# Designing a minibinder against SecB, variant by variant

The target is the protein-export protein SecB, from a gammaproteobacterium: MADEQQPAFAAQRIYLKDVSYEAPNAPGIFLQEWEPEVNVEMDNSVTELDENGVYDVQLKITVTAKTGDHVAYIAEVVQGGIFLVTGFEEKDRLRLTGAVCPDTLYPYAREALSNLMTKGSFPPFLLTPVNFDYIYNKRLEDSEKTEAEPAASE

The starting design is a 66-residue minibinder: SVEEAYLDWLEDVAEAQVAYFKEQFGEDDIEIEYEIDAEFDGEDPDDYAGGSYYASLIIKVTRKKQ

Modelled complex:
Amino acid sequence: MADEQQPAFAAQRIYLKDVSYEAPNAPGIFLQEWEPEVNVEMDNSVTELDENGVYDVQLKITVTAKTGDHVAYIAEVVQGGIFLVTGFEEKDRLRLTGAVCPDTLYPYAREALSNLMTKGSFPPFLLTPVNFDYIYNKRLEDSEKTEAEPAASE
Amino acid sequence: SVEEAYLDWLEDVAEAQVAYFKEQFGEDDIEIEYEIDAEFDGEDPDDYAGGSYYASLIIKVTRKKQ
């Protein structure tokens, strides 16, 4: 018997949990030529909030930019989201909470980081501007339009 | 497995971000390194509850010295 429960995946709340920004070598750093060396660290976590498939997902992105061996800025954002993930098999639920949810948060975290960089009077552009989920769906559309070629290029 | 799915997603993120950096800074002008570390903590769901999963992607972009 097909006991089909309607699967549901929805962002119920997008919230900014933590923001930090430091430019330890301002104002002198602005006299140097802008040739950035960048370190980007992304950490995520998933926490179940109740038995009804409600999860808290947090994406932390830390960007450290240096120029001329001096730190220009250290910017960190913890972007949170509350998601409903119900009606999926465990394999799919884990992929949704562990990958799709942080991917959903990414553009919000990127925007917050970009705003910090701009407010620090640094070029704001260090992370891809497009939603990874959008890129994935576009890849699927492109594959379907070019038809199912045999996987001859294995 | 859950770990394979997380690693695949992180690899996709890293590849997209690396391609983006190459386009923006010029592939010949930069060196890019990345490291992925993903842990599934199903042993103690109550510490960050519900089969917490911890994933870290680090991307370093360094300009080549001419």
């Amino acid at each position: 018997m097909a006991d089909e429960q309607q699967p549901a995946f929805a962002a119920q709340r997008i919230y900014l949990k933590d923001v930090s920004y430091e430019a330890p070598n301002a104002p002198g750093i602005f006299l140097q030529e802008w040739e950035p060396e960048v370190n980007v660290e992304m950490d995520n976590s998933v926490t179940e909030l109740d038995e009804n498939g409600v999860y808290d997902v947090q994406l932390k992105i830390t960007v450290t930019a240096k120029t001329g061996d001096h730190v220009a800025y250290i910017a960190e954002v913890v972007q949170g989201g509350i998601f409903l993930v119900t009606g999926f098999e465990e394999k799919d639920r884990l992929r949704l909470t562990g990958a799709v949810c942080p991917d959903t948060l990414y553009p919000y975290a990127r925007e917050a980081l970009s705003n910090l960089m701009t407010k620090g009077s640094f070029p704001p552009f260090l992370l891809t501007p497009v939603n990874f989920d959008y890129i994935y769906n576009k890849r699927l559309e492109d594959s379907e339009k070019t038809e199912a070629e045999p996987a001859a290029s294995e | 497995s859950v770990e394979e799915a997380y690693l695949d997603w992180l690899e996709d993120v890293a590849e997209a971000q690396v391609a983006y950096f190459k386009e923006q800074f010029g592939e010949d002008d930069i060196e890019i390194e990345y490291e992925i570390d993903a842990e599934f903590d199903g042993e103690d769901p109550d510490d960050y509850a519900g089969g917490s999963y911890y994933a870290s992607l680090i991307i370093k972009v360094t300009r080549k010295k001419q």

The binder's second strand pairs with SecB's strand from Val38 to Asn44. Its first helix lies along SecB's helical residues Leu94, Gly98, Pro102 and Phe132 and the loop around Leu127.

Every structure and binding effect described here is a computational prediction, with nothing measured. Mutations are always in the binder, and each variant is compared with the baseline, the best design up to that point.

## 1. Y6P/A55R/I59V

Helix residue Tyr6 rests on target Gly98, while Ala55 and Ile59 pair through their backbones with target Asn44 and Val40. Our calculations indicate that these mutations disfavor complex formation. No reliable binding mode emerges. Proline could disrupt the helix, but its effect is not isolated.

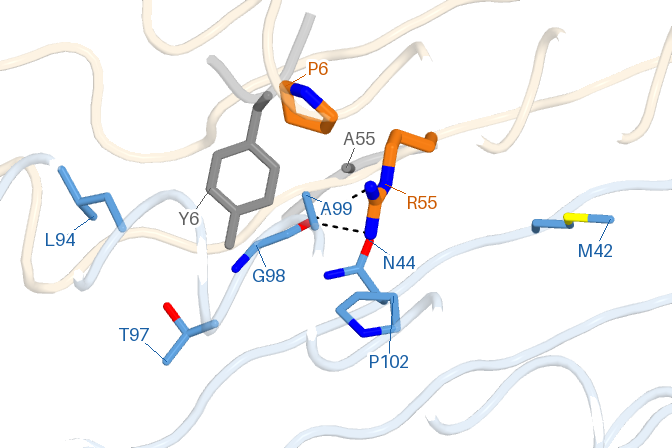
A55R and Y6P near target Asn44 and Gly98, with old side chains gray, new ones orange and target residues blue. Here and below, any dashes link polar atoms that lie close in one sampled model; the text goes by what most predictions agree on, which may be fewer bonds.

## 2. Q24I

Gln24, in the helix, only grazes target Phe125. With isoleucine there, the predicted hold on SecB is looser. The binder cannot be placed with confidence, which the loss of so marginal a contact does not explain.

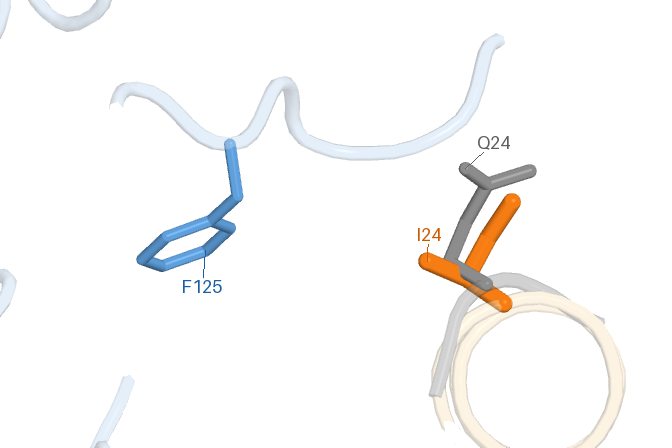
Q24I beside target Phe125.

## 3. Y54R/R63W

On the strand, Tyr54 lies against target Asp43, and Arg63 brushes target Glu35, Pro36 and Glu37. With Y54R/R63W, the modelled association improves, giving a new baseline. Arg54 finds no lasting partner here. Trp63 forms a backbone hydrogen bond with target Pro36 and covers Pro36, Val38 and Phe125, a nonpolar patch that plausibly suits its large ring.

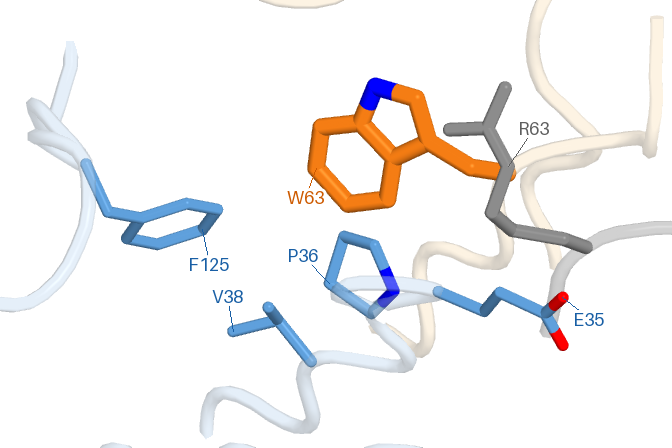
R63W with target Glu35, Pro36, Val38 and Phe125.

## 4. Y6I

Tyr6 sits over target Gly98. Y6I leaves the design a weaker predicted binder. It docks differently, with Ile6 just reaching target Ile135. A flat ring probably fits the surface over a glycine better than a short, branched side chain does.

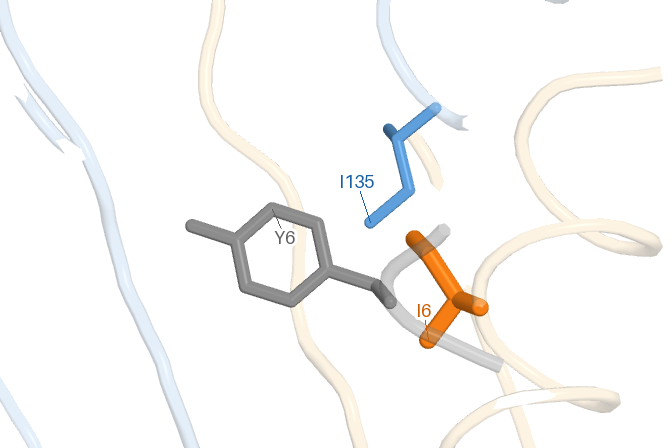
Y6I near target Ile135, with the old binder laid onto the new pose.

## 5. A5V

Ala5, in the helix, makes only glancing contact with target Arg95. Our model suggests that A5V enhances recognition of SecB, and it is carried forward. Val5 nestles against target Leu94 and Gly98, so its extra methyl groups likely fill space between the two helices.

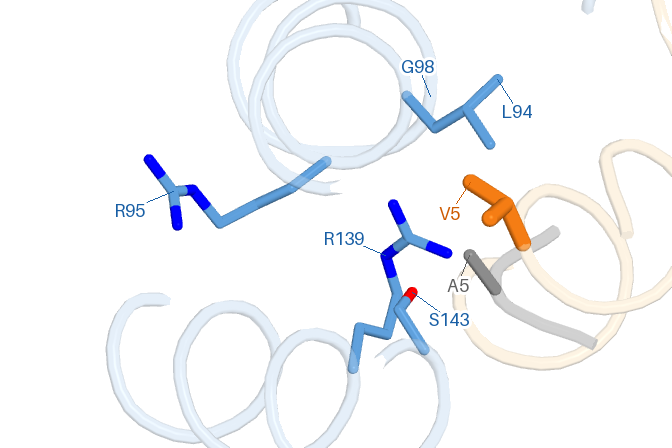
A5V with target Leu94, Arg95 and Gly98.

## 6. Q17E/D47M

Helix residue Gln17 contacts target Met42, Leu127 and Thr128, hydrogen-bonding to the Thr128 backbone and to Tyr106. Loop residue Asp47 has no regular partner. By the model's reckoning, this variant is a far weaker binder than the baseline.

Glu17 keeps only the Tyr106 bond, and Met47 stays unengaged. Glutamate cannot donate a hydrogen bond as glutamine does, and it brings charge to a largely nonpolar spot. That is the likely problem, though D47M may contribute.

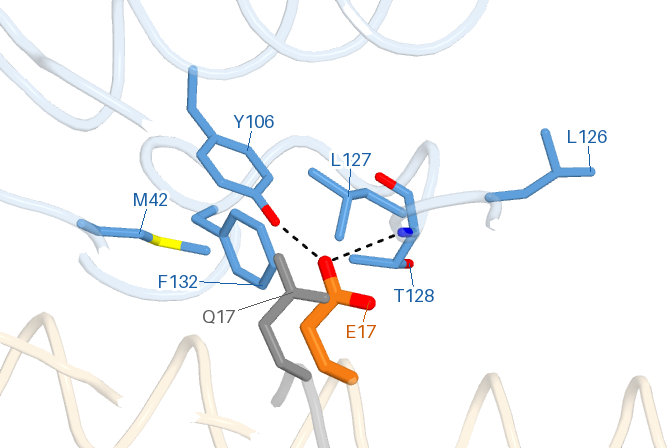
Q17E among target Met42, Tyr106, Leu127 and Thr128.

## 7. Y20E/Y48L/I58T

Helix residue Tyr20 covers target Leu126 through Pro129. Loop residue Tyr48 touches target Val46 and Leu94 and hydrogen-bonds to Thr97, while Ile58 leans on target Glu41. The calculations indicate that this combination disfavors binding.

The binder shifts, and Glu20 loses hold of the target loop. Leu48 meets target Val46 and Gly98, and Thr58 hydrogen-bonds to target Asn39. Losing the ring at 20 is one plausible cost.

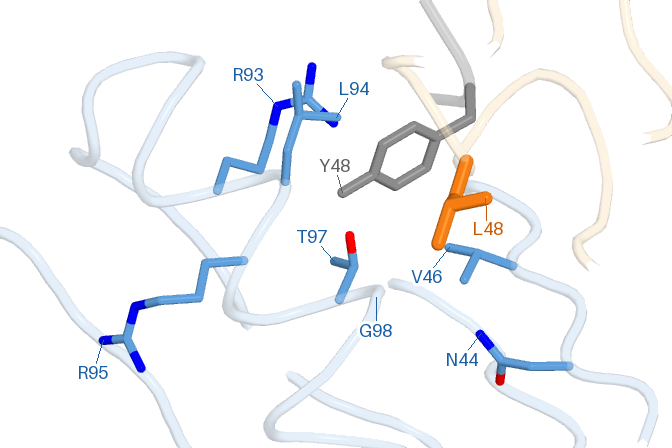
Y48L with target Val46, Leu94, Thr97 and Gly98.

## 8. D46N/R54Y/A55G

Loop residue Asp46 skims target Glu90. In the baseline, Arg54 now forms a salt bridge with target Asp43, and Ala55 pairs with target Asn44. The predicted grip is tighter, so all three mutations stay.

Asn46 and Tyr54 make only light contacts, and Gly55 preserves the backbone bond. Binder Tyr48 gains a backbone bond with target Glu48, perhaps extending the strand pairing. Removing a negative charge near the target's glutamates may also help.

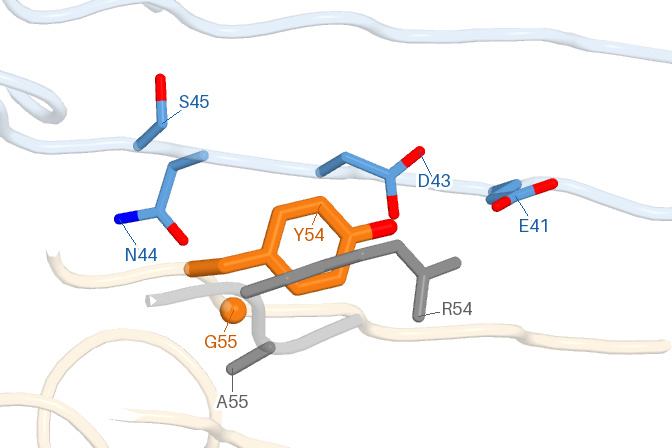
A55G and R54Y beside target Asp43, Asn44 and Ser45.

## 9. L10P/L57Y

Helix residue Leu10 lightly touches target Asn44, and Leu57 meets target Met42 through both backbone pairing and nonpolar contact. With L10P/L57Y, the computed association deteriorates sharply. No dependable complex is found. Proline may break the helix, tyrosine may crowd the strand, or both.

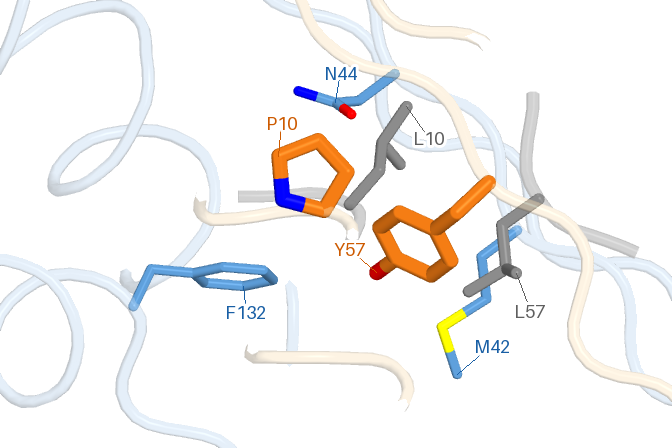
L57Y and L10P near target Met42, Asn44 and Phe132.

## 10. D12L/Y20Q/K60D

Helix residue Asp12 touches target Ile135 and forms a salt bridge with Arg139. Tyr20 spans target Leu126 through Pro129, and strand residue Lys60 makes a salt bridge with target Glu37. These mutations leave a much weaker predicted binder.

Leu12 contacts target Phe132 and Ile135, Gln20 hardly reaches the loop, and Asp60 hydrogen-bonds to target Asn39. Both salt bridges and the aromatic contact go together, so the cause is uncertain.

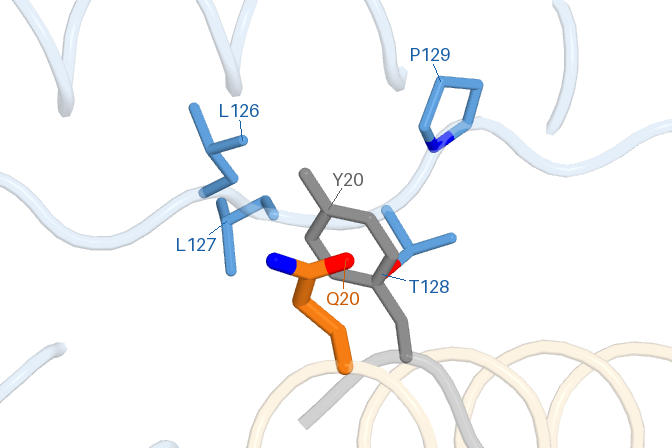
Y20Q against target Leu126, Leu127, Thr128 and Pro129.

## 11. D12L/Y53A

Asp12 pairs with target Arg139, and Tyr53 makes a backbone bond with target Val46. Our model suggests that D12L/Y53A greatly hinders recognition. Leu12 again trades the salt bridge for nonpolar contact, while Ala53 loses the strand bond. Both D12L variants fare badly, hinting that the charge matters, but neither tests it alone.

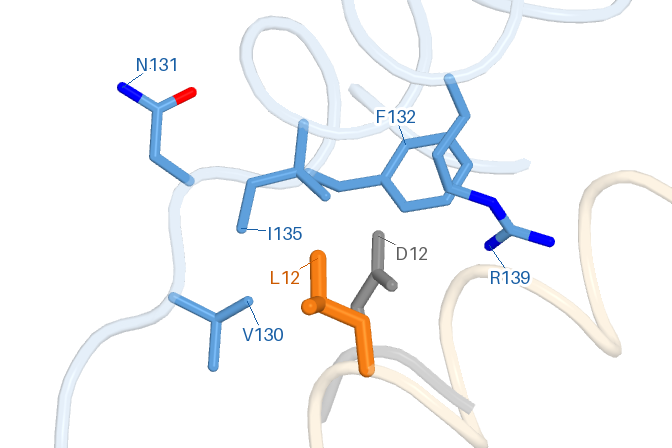
D12L with target Phe132, Ile135 and Arg139.

## 12. V2W/Y54R/I58M

Helix residue Val2 touches target Leu94, Tyr54 grazes target Asn44 and Ser45, and Ile58 rests on target Glu41. By the model's reckoning, this variant binds about as well as the baseline, which is retained. Each replacement keeps the same partners, suggesting that these positions are tolerant.

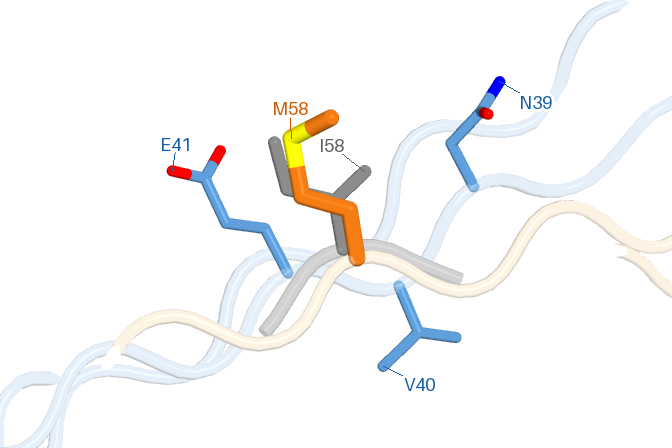
I58M beside target Asn39, Val40 and Glu41.

## 13. W63R

Trp63 lies on target Pro36 and Val38. Our calculations indicate that W63R strongly disfavors complex formation. Arg63 merely skirts target Trp34 through Pro36, the binder shifts, and its helix loses contacts with target Leu94, Tyr106 and Phe132. In this background, tryptophan appears to anchor the end of the strand.

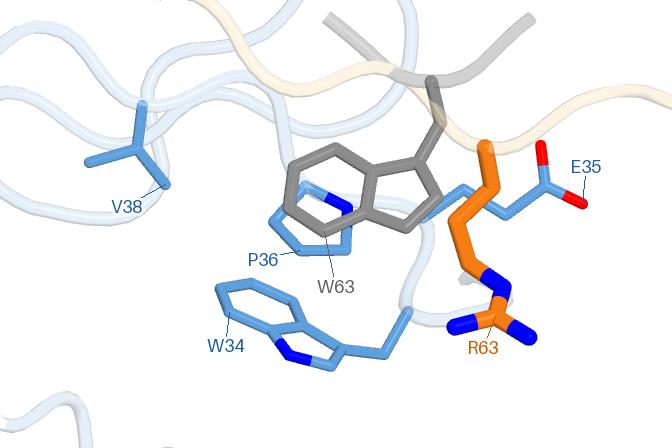
W63R with target Trp34, Glu35, Pro36 and Val38.

## 14. Y48I/K60D/W63R

Tyr48 now pairs with target Glu48 and touches Asp50 and Glu51. Lys60 forms its salt bridge with target Glu37, and Trp63 covers target Pro36 and Val38. The predicted hold is tighter, making this the baseline.

Ile48 settles on target Val46, and Asp60 hydrogen-bonds to target Asn39. Arg63 lies along target Glu35 and Glu37, with hydrogen bonds to Pro36 and Glu37. Since W63R alone is costly, its effect depends on the accompanying mutations. Perhaps removing Lys60 frees Glu37 for the arginine.

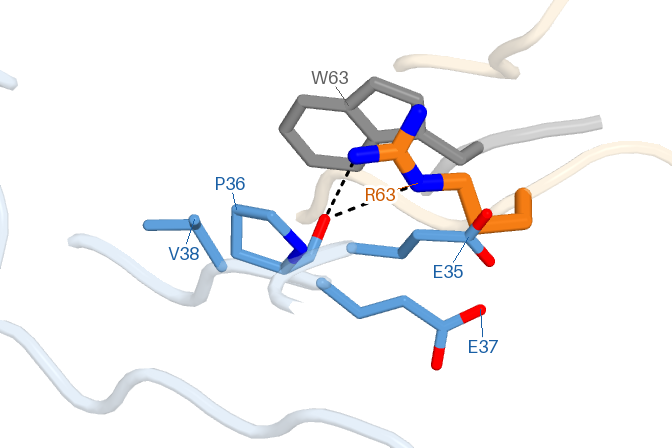
W63R with target Glu35, Pro36, Glu37 and Val38.

## 15. E3V

Glu3, near the start of the helix, has no consistent contact with SecB. With E3V, the modelled association improves, and the mutation is kept. Val3 has no partner either, though binder Tyr6 gains target Leu94 and binder Tyr20 gains target Phe125. The effect seems indirect, possibly from carrying less negative charge toward an acidic target.

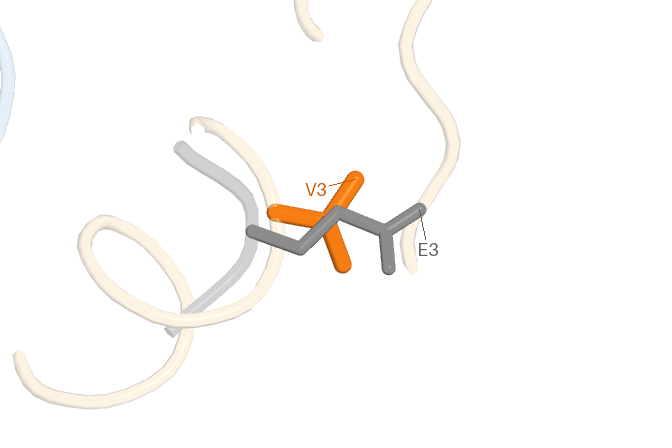
E3V, with no target residue close enough to be drawn.

## 16. S56H/I58F/I59W

Along the strand, Ser56 hydrogen-bonds to target Asp43, Ile58 touches target Glu41, and Ile59 pairs with target Val40. These mutations leave a weaker predicted binder.

All three interactions survive. His56 adds contact with target Glu41, Phe58 with Asn39, and Trp59 with Val40 and Met42. However, binder Asp8 loses its salt bridge to target Arg139, so the added bulk may unsettle the helix.

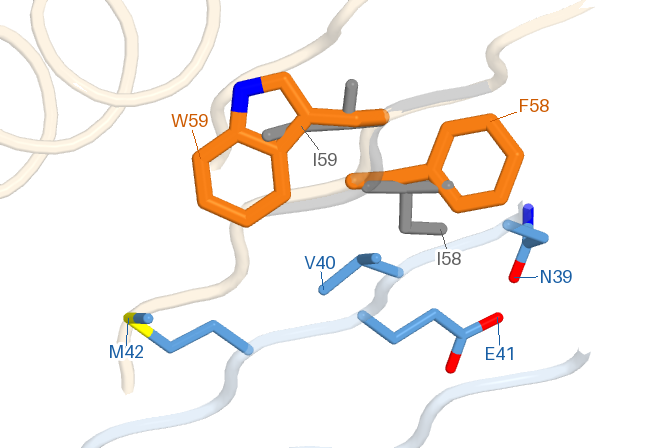
I59W and I58F along target Asn39, Val40, Glu41 and Met42.

## The best design and what SecB wants

Variant 15 is the best overall, with a confidently modelled interface and far better predicted binding than the start. Its net changes are E3V/A5V/D46N/Y48I/A55G/K60D.

Final sequence: SVVEVYLDWLEDVAEAQVAYFKEQFGEDDIEIEYEIDAEFDGEDPNDIAGGSYYGSLIIDVTRKKQ

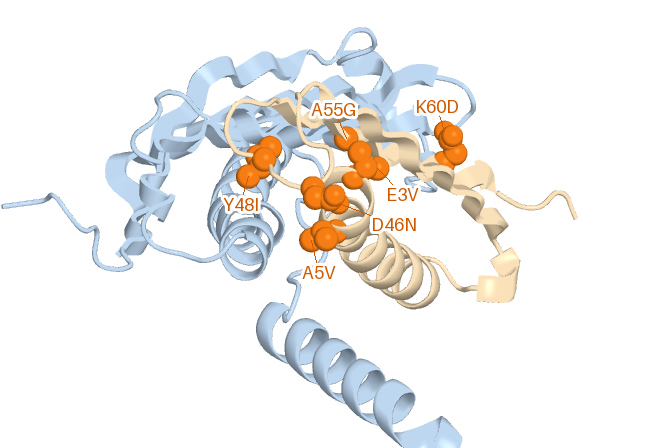
The final complex, with SecB pale blue, the binder pale orange and side chains that differ from the start as orange spheres.

The predictions favor a strand whose residues 53, 55, 57, 59 and 61 pair with target Val46, Asn44, Met42, Val40 and Val38. Modest side chains serve at 55 to 59, while 54 accepts tyrosine or arginine. At 63, they favor tryptophan over target Pro36 and Val38, or arginine when Ile48 and Asp60 accompany it.

On the helix, they favor valine at 5 against target Leu94, tyrosine at 6 over target Gly98, and valine over glutamate at 3. Binder Trp9 and Val13, never varied, contact target Met42 and Phe132. The best design also keeps glutamine at 17 and tyrosine at 20 for the loop around target Leu127, and aspartates at 8 and 12 for target Arg139.

The predictions argue against isoleucine at 6 or 24. Less certainly, because these were only tried in combinations, they discourage helix prolines, glutamate at 17, losing the ring at 20 or 53, leucine at 12, and several bulky additions to the strand at once.